The target is an HPt (histidine phosphotransfer) domain-containing protein from Ulvibacter, and the sequence used here may cover just one domain of it. The binder is an antibody Fv, with residues numbered sequentially along VH and VL rather than by an antibody scheme.

Target sequence: MIKETPNLLLVKQLADGDVSFEKKLVGVIKKELPVEIETYTNYYNSKEFVESANIVHKIKHKISILGMAQSHQFVEDYENELREENNSKHQGFLSVLEVMINFLKQY

Starting design: VH: DVQLQESGPGLVKPSQSLSLTCTVTGYSITRNQPWNWIRQFPGNKLEWMGYIILAGITFYNPSLKSRISITRDTSKNQFFLQLNSVTTEDTATYYCAILTIDLNYWGQGTLVTVSA VL: DIVLTQSPTIMSVSPGEKVTLTCSASSSVRTSRFYWYQQKPGSSPKVWIYSTSNLASGVPARFSGSGSGTSYSLTISSMEAEDAASYFCLQISNSMRTFGGGTKLELK

This is the structural model for those sequences.
Amino acid sequence: MIKETPNLLLVKQLADGDVSFEKKLVGVIKKELPVEIETYTNYYNSKEFVESANIVHKIKHKISILGMAQSHQFVEDYENELREENNSKHQGFLSVLEVMINFLKQY
Amino acid sequence: DVQLQESGPGLVKPSQSLSLTCTVTGYSITRNQPWNWIRQFPGNKLEWMGYIILAGITFYNPSLKSRISITRDTSKNQFFLQLNSVTTEDTATYYCAILTIDLNYWGQGTLVTVSA
Amino acid sequence: DIVLTQSPTIMSVSPGEKVTLTCSASSSVRTSRFYWYQQKPGSSPKVWIYSTSNLASGVPARFSGSGSGTSYSLTISSMEAEDAASYFCLQISNSMRTFGGGTKLELK
């Protein structure tokens, strides 16, 4: 189980003091992530593991933006394993997703 | 063994809200599955209403979007349906369900009649 | 939104006859996300065939499913009395679940 906390350090670095840019970037993540989680859920539950991996890949970029380096490595391993039809990290991935959503709800 | 059970009032007046509870046993609703509400009208037509997934994220049938709310209480292992501003056309048997390859279970259904 | 059309609404079949139930989609549906349900009066629907062609646990081998794109079918190689029921198709696209209108299969 990964117990990493998201942060906005990278987002703020990219924004370089531009609060409007920071809000737009976080806003894009808040808008897209729930839909990506739904898409993953549907592919996973249909046992479409290559398509699941493609969505995990997209979500992995958001994990990186939220400064979650340990989760990023875990999810990268999961993405690669899914392409080989190994879904053993599914529950760990869900834990990462829940942490991300709960963090974004507070922003 | 996963079981789903619907509960709630069987009679609702027009313009009021329909509220139902689905109690799940044998499986935690905190595990990410699409926890659905589905209804079956007189004449047997089935309509998917919506579902709730991880972290309380919800997705609704666009035809119901302005009237429907699905929520959950993870401590009680329950999820809920609220349908506002009902009419006699909302009379149906209401089911809670999981519709996946590995988990395909329906509750027994509860008839809700909307009548003056 | 995808519309699933099942025809005919009612089908009467003699014992031993081959039965083919059809479900047409208004646009392409993924085979991994296409299901058939059987429902008898007074009971909830039961998954009968999942991912187009896989029989659910306990479903007799006389049943089969096939299809792709917009055209799907459920076949019973030899009708038996216990097969009389309503059959519904289901597709799962992104955030939608769409049921067909159903075919009531009756024994002559």

The site is mostly helical. One stretch of the target runs from Pro34 through Glu38 and Asn42 to a loop bearing Lys47 and Glu48, and another presents Leu94, Leu97, Ile101 and Lys105. In the starting design, CDR-H2 lies across both stretches, CDR-H1 meets target Thr41 and Leu94, and CDR-H3 reaches Asn45 to Lys47. VL faces target Glu38, Asn42, Glu48 and Glu51.

Every structure and every effect on binding described here is a computational prediction, not a measurement. Each variant is built on the working design, the best so far, and compared with it.

## Variant 1: VH 54 and 55

VH p.Leu54Ile/p.Ala55Asn comes out far behind in the prediction. In the working design, VH Leu54 packs against target Leu97, while VH Ala55 touches target Ile101 and hydrogen-bonds through its backbone to Lys105. The variant cannot be placed on the target with confidence. Earlier branching at 54 or a larger, polar side chain at 55 could disturb the fit, but the two cannot be separated here.

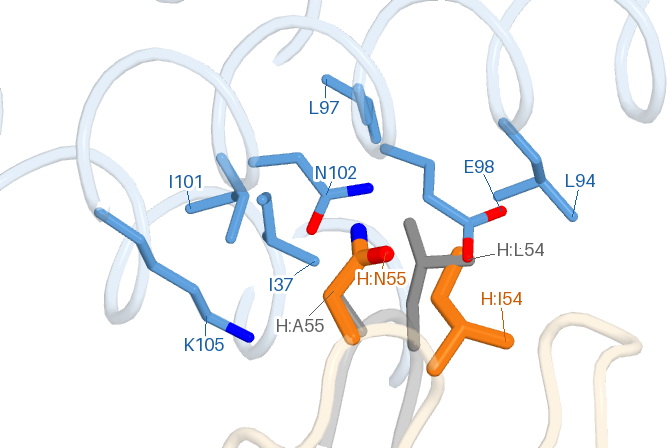
VH p.Leu54Ile/p.Ala55Asn, laid onto the earlier design's pose near target Leu97, Ile101 and Lys105, with old side chains gray, new ones orange and target residues blue. Dashes in these pictures mark polar contacts in a single prediction; the text goes by what most predictions agree on, which may be fewer bonds.

## Variant 2: VH 54

VH p.Leu54Tyr gives a large predicted loss, again with no reliable pose. Tyrosine puts a rigid ring and a hydroxyl where leucine meets target Leu97, so this spot may favor a compact aliphatic shape.

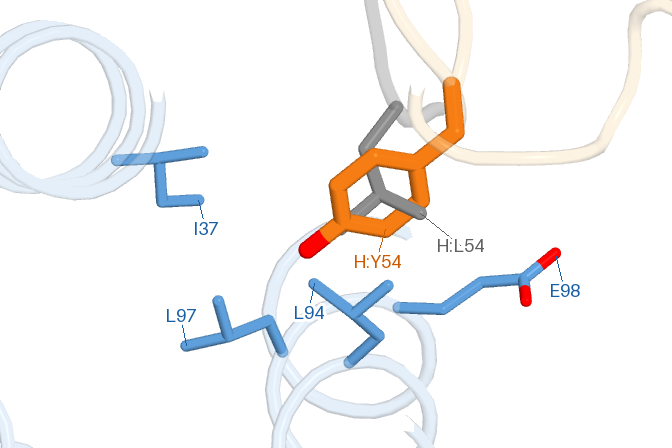
VH p.Leu54Tyr with target Ile37, Leu94, Leu97 and Glu98.

## Variant 3: VH 101

VH p.Ile101Gly is predicted to be deleterious. The isoleucine rests against target Ser46 and Lys47, whereas glycine makes no lasting contact. The neighboring salt bridge from VH Asp102 to target Lys47 also disappears. The side chain may both supply packing and help hold CDR-H3 in shape.

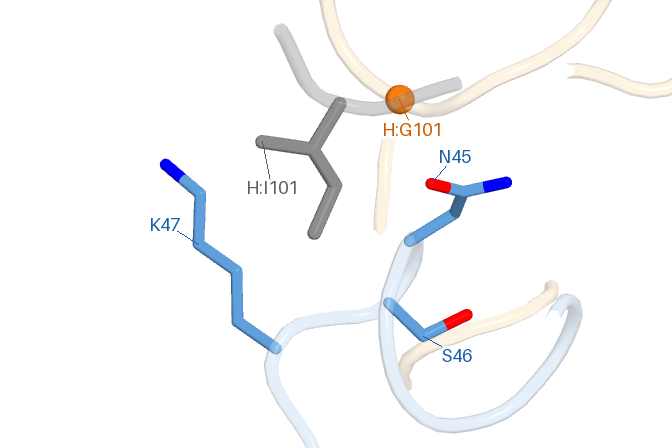
VH p.Ile101Gly with target Asn45, Ser46 and Lys47.

## Variant 4: VH 54 and 101

With VH p.Leu54Val/p.Ile101Leu, the predicted loss is large and the binding pose is uncertain. Valine shortens the side chain that reaches target Leu97, and leucine moves the branch point of the one against target Ser46 and Lys47. Both remain hydrophobic, which suggests that shape matters, though this pair alone cannot say at which position.

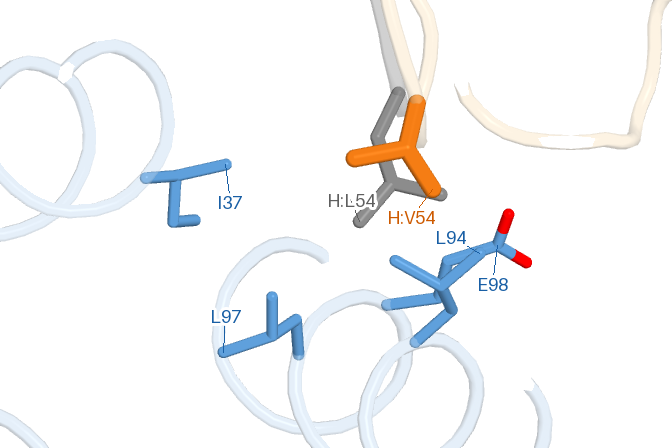
The VH p.Leu54Val mutation with target Ile37, Leu94, Leu97 and Glu98.

## Variant 5: VH 55

VH p.Ala55Gly comes out ahead in the prediction and becomes the working design. Glycine only grazes target Ile101 and Lys105, where alanine made definite contacts. Around it, VH Leu54 takes up packing against target Ile101 as VH Ile57 lets go, and VH Tyr51 gains a hydrogen bond to target Asn42. Removing the methyl group may give CDR-H2 the room or backbone freedom to settle better.

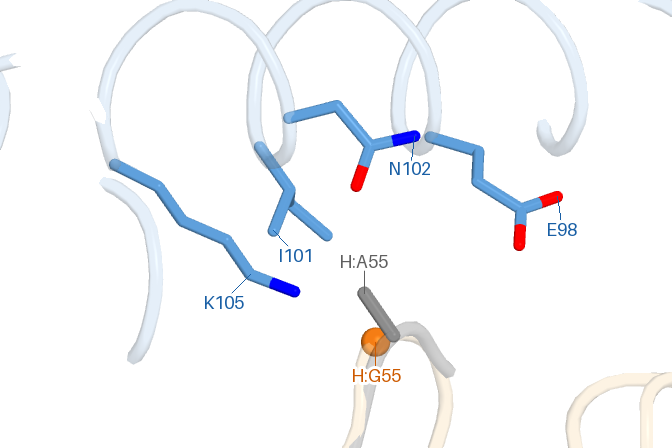
VH p.Ala55Gly with target Glu98, Ile101 and Lys105.

## Variant 6: VH 51

VH p.Tyr51Arg falls far behind in the prediction. The tyrosine packs against target Glu38 and hydrogen-bonds to both Glu38 and Asn42; with arginine, no dependable pose emerges. A positive charge near a glutamate looks attractive, but a flexible chain probably cannot replace a ring that packs while holding its hydroxyl in place.

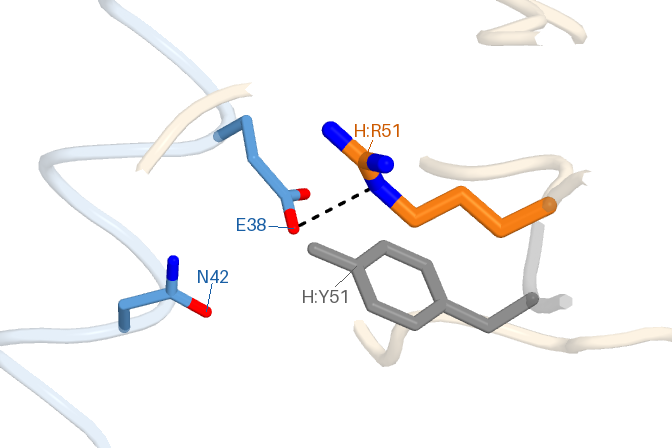
VH p.Tyr51Arg with target Glu38 and Asn42.

## Variant 7: VH 55

For VH p.Gly55Gln, the prediction is a large loss. Glycine sits lightly beside target Ile101 and Lys105, and the glutamine variant has no trustworthy placement. Together with the alanine and asparagine variants, this suggests a turn that accommodates side chains poorly.

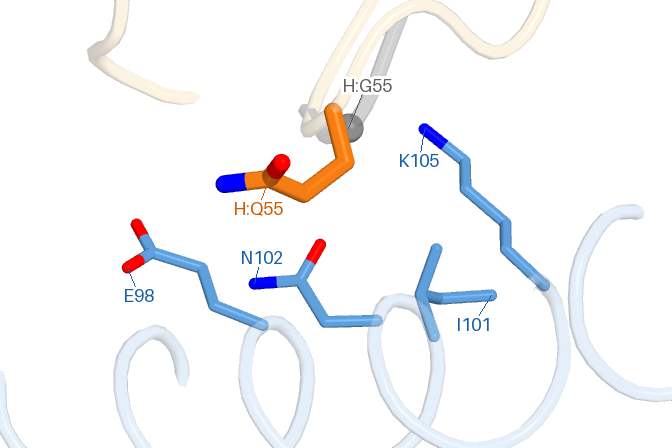
VH p.Gly55Gln with target Glu98, Ile101 and Lys105.

## Variant 8: VL 97

VL p.Arg97Asn is predicted to be beneficial and is carried forward. Arginine hydrogen-bonds to target Asn42, while asparagine has no persistent target contact, and the backbone bond from VL Asn94 to Asn42 goes too. Across the interface, VH Leu54 gains target Glu98, VH Phe59 gains Pro34, and VH Ile57 trades Ile37 for Ile101. The local contacts do not explain the gain, although shedding a long side chain might let the Fv reseat.

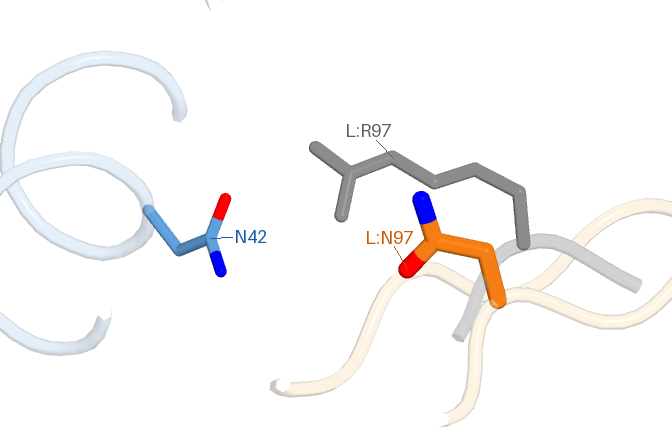
VL p.Arg97Asn with target Asn42.

## Variant 9: VH 32 and 57

VH p.Asn32Ser/p.Ile57Leu yields a predicted gain, and both mutations join the working design. VH Asn32 has by now a backbone hydrogen bond to target Asn45 and packs against His90 and Leu94; serine keeps none of these steadily. VH Leu57 covers target Pro34 and Ile101, as isoleucine does.

Nearby, the VH Arg31 backbone bonds to target Gln91, and VH Gln33 packs and hydrogen-bonds with target Thr41. Some packing is lost: VH Pro34 with target Thr41, VH Phe59 with Val35, and VL Arg30 with Tyr43. A rearranged CDR-H1 is a plausible cause of the gain, but neither mutation is tested alone.

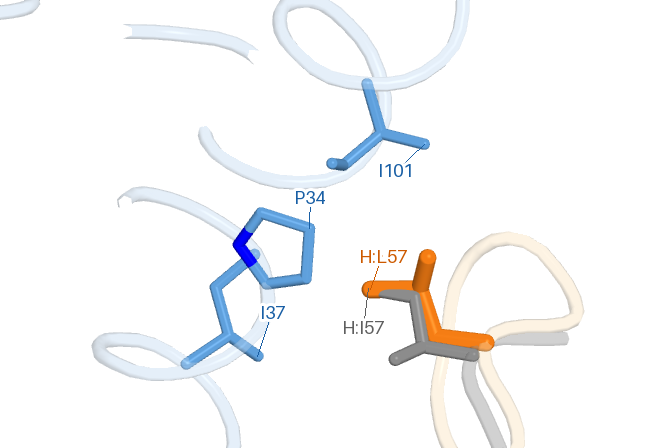
The VH p.Ile57Leu mutation with target Pro34, Ile37 and Ile101.

## Variant 10: VH 101

VH p.Ile101Tyr comes out behind in the prediction. The ring lies against target Asn45 and Lys47 instead of Ser46 and Lys47, and VH Asp102 loses its salt bridge to Lys47. The extra bulk may nudge the loop out of position.

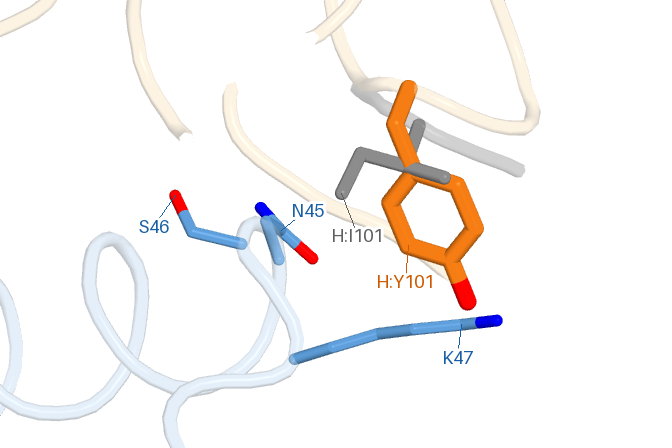
VH p.Ile101Tyr with target Asn45, Ser46 and Lys47.

## Variant 11: VH 31

VH p.Arg31Leu is predicted to be about neutral, so the working design keeps arginine. Either residue hydrogen-bonds to target Gln91 through the backbone, which probably explains why such different side chains are tolerated. VH Leu54 loses its contact with target Leu94 at no evident cost.

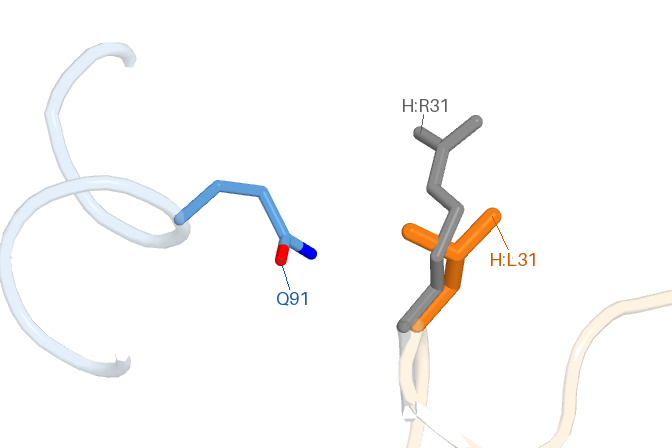
VH p.Arg31Leu with target Gln91.

## Variant 12: VH 101

VH p.Ile101Gly, now on the updated working design, again brings a predicted loss. Packing against target Ser46 and Lys47 vanishes, and this time VH Arg31 and Gln33 also release target Gln91 and Thr41. New packing of VH Ser32 with target Leu94, VH Pro34 with Thr41 and VH Leu57 with Ile37 evidently does not compensate. The missing side chain is common to both glycine variants, making it the likelier cause.

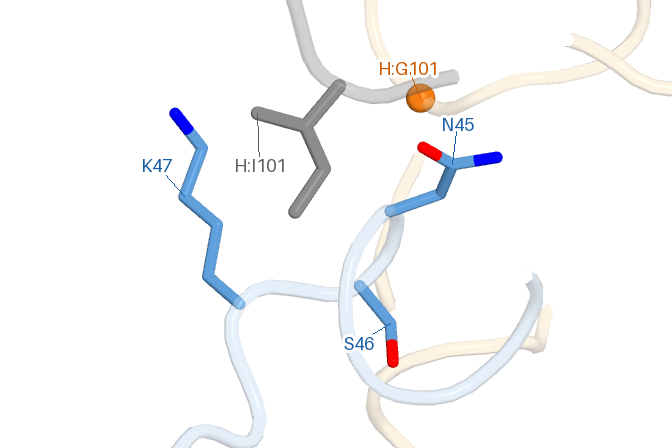
VH p.Ile101Gly with target Asn45, Ser46 and Lys47.

## Variant 13: VH 101

The prediction puts VH p.Ile101Leu behind. Leucine touches target Ser46 and Lys47 just as isoleucine does, so the contacts do not account for the difference. Isoleucine's branch next to the backbone may brace the loop in a way that glycine, tyrosine and leucine cannot.

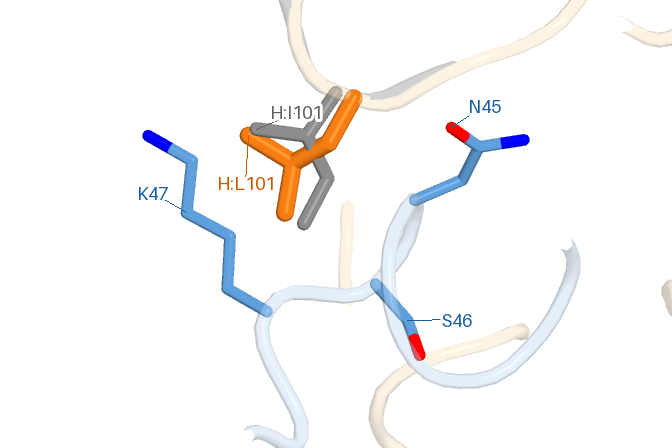
VH p.Ile101Leu with target Asn45, Ser46 and Lys47.

## Variant 14: VH 54

VH p.Leu54Phe is predicted to be strongly deleterious. Leucine now nestles among target Ile37, Leu94, Leu97 and Glu98, and phenylalanine keeps all but Ile37. VH Leu57 picks up Ile37 and VL Arg30 regains target Tyr43, but VH Arg31 and Gln33 lose target Gln91 and Thr41. As with tyrosine, the ring may be too bulky to seat fully, here apparently pulling CDR-H1 off those partners.

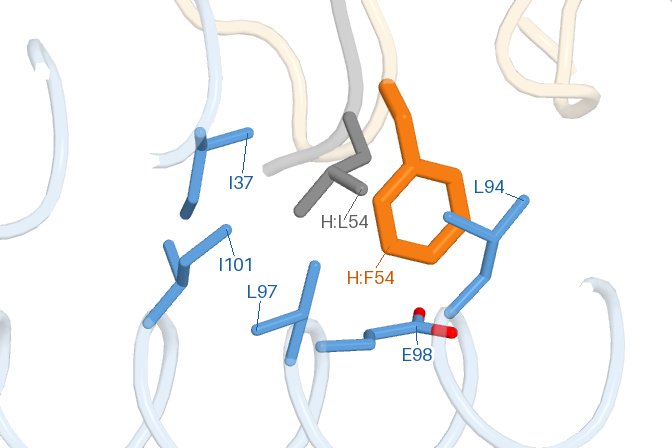
VH p.Leu54Phe with target Ile37, Leu94, Leu97 and Glu98.

## Variant 15: VH 59

A large predicted loss follows VH p.Phe59Leu. Phenylalanine covers target Pro34 and Glu38, while leucine merely brushes Glu38. VH Tyr51 loses its hydrogen bond and packing with Glu38, and VL Asn94 shifts its packing from Glu38 to target Thr39. VH Leu57 gains target Ile37, which is not enough. The broad ring seems to support the whole cluster around Glu38.

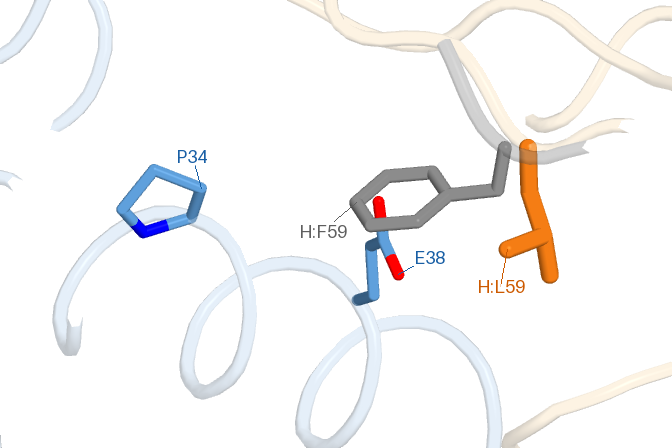
VH p.Phe59Leu with target Pro34 and Glu38.

## Variant 16: VH 34 and 51

VH p.Pro34Arg/p.Tyr51Ser lands far behind in the prediction, without a credible pose. The proline has only glancing contact with target Thr41 and Asn45, though it may shape CDR-H1. Serine is probably too short to reach target Glu38 and Asn42 as tyrosine does. Losing the ring would fit the earlier result with arginine at 51, but either mutation could be responsible.

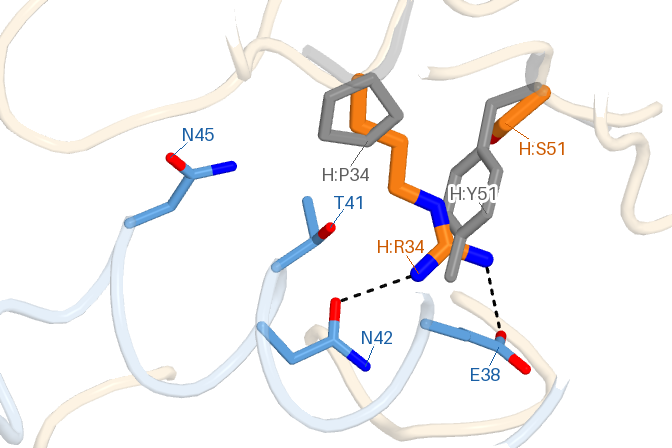
VH p.Pro34Arg/p.Tyr51Ser with target Glu38, Thr41, Asn42 and Asn45.

## The final design

The best design overall is variant 9, which carries VH p.Asn32Ser/p.Ala55Gly/p.Ile57Leu and VL p.Arg97Asn. It comes out far ahead of the start in the prediction, with a confidently modelled interface.

Final design: VH: DVQLQESGPGLVKPSQSLSLTCTVTGYSITRSQPWNWIRQFPGNKLEWMGYIILGGLTFYNPSLKSRISITRDTSKNQFFLQLNSVTTEDTATYYCAILTIDLNYWGQGTLVTVSA VL: DIVLTQSPTIMSVSPGEKVTLTCSASSSVRTSRFYWYQQKPGSSPKVWIYSTSNLASGVPARFSGSGSGTSYSLTISSMEAEDAASYFCLQISNSMNTFGGGTKLELK

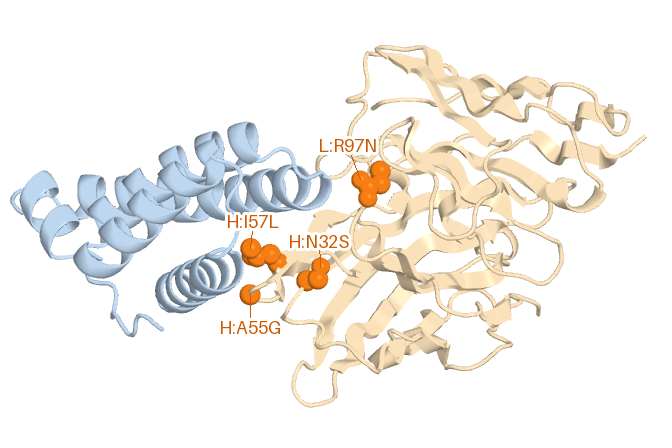
The final complex, with the target pale blue, the binder pale orange and the side chains that differ from the start as orange spheres.

## What this target wants

The predictions favor a closely fitted CDR-H2. Leucine at VH 54 suits the patch formed by target Ile37, Leu94, Leu97 and Glu98. Glycine is preferred at VH 55, where the final model shows backbone hydrogen bonds to target Glu98 and Lys105, and an aliphatic residue at VH 57 covers target Pro34 and Ile101. Around target Glu38, the favored residues are aromatic: tyrosine at VH 51, which also bonds to Asn42, and phenylalanine at VH 59.

At target Ser46 and Lys47, the predictions prefer isoleucine at VH 101, beside the salt bridge from VH Asp102. VL Arg30 and Arg33 pair with target Glu48, VL Arg30 also with Glu51, and VH Arg72 with Glu98, though none of these charged residues is tested by mutation. VH 31 tolerates arginine or leucine, and asparagine is favored over arginine at VL 97.

The changes to avoid, by these predictions, are rings at VH 54, larger side chains at VH 55, loss of the rings at VH 51 and 59, and even a conservative swap to leucine at VH 101.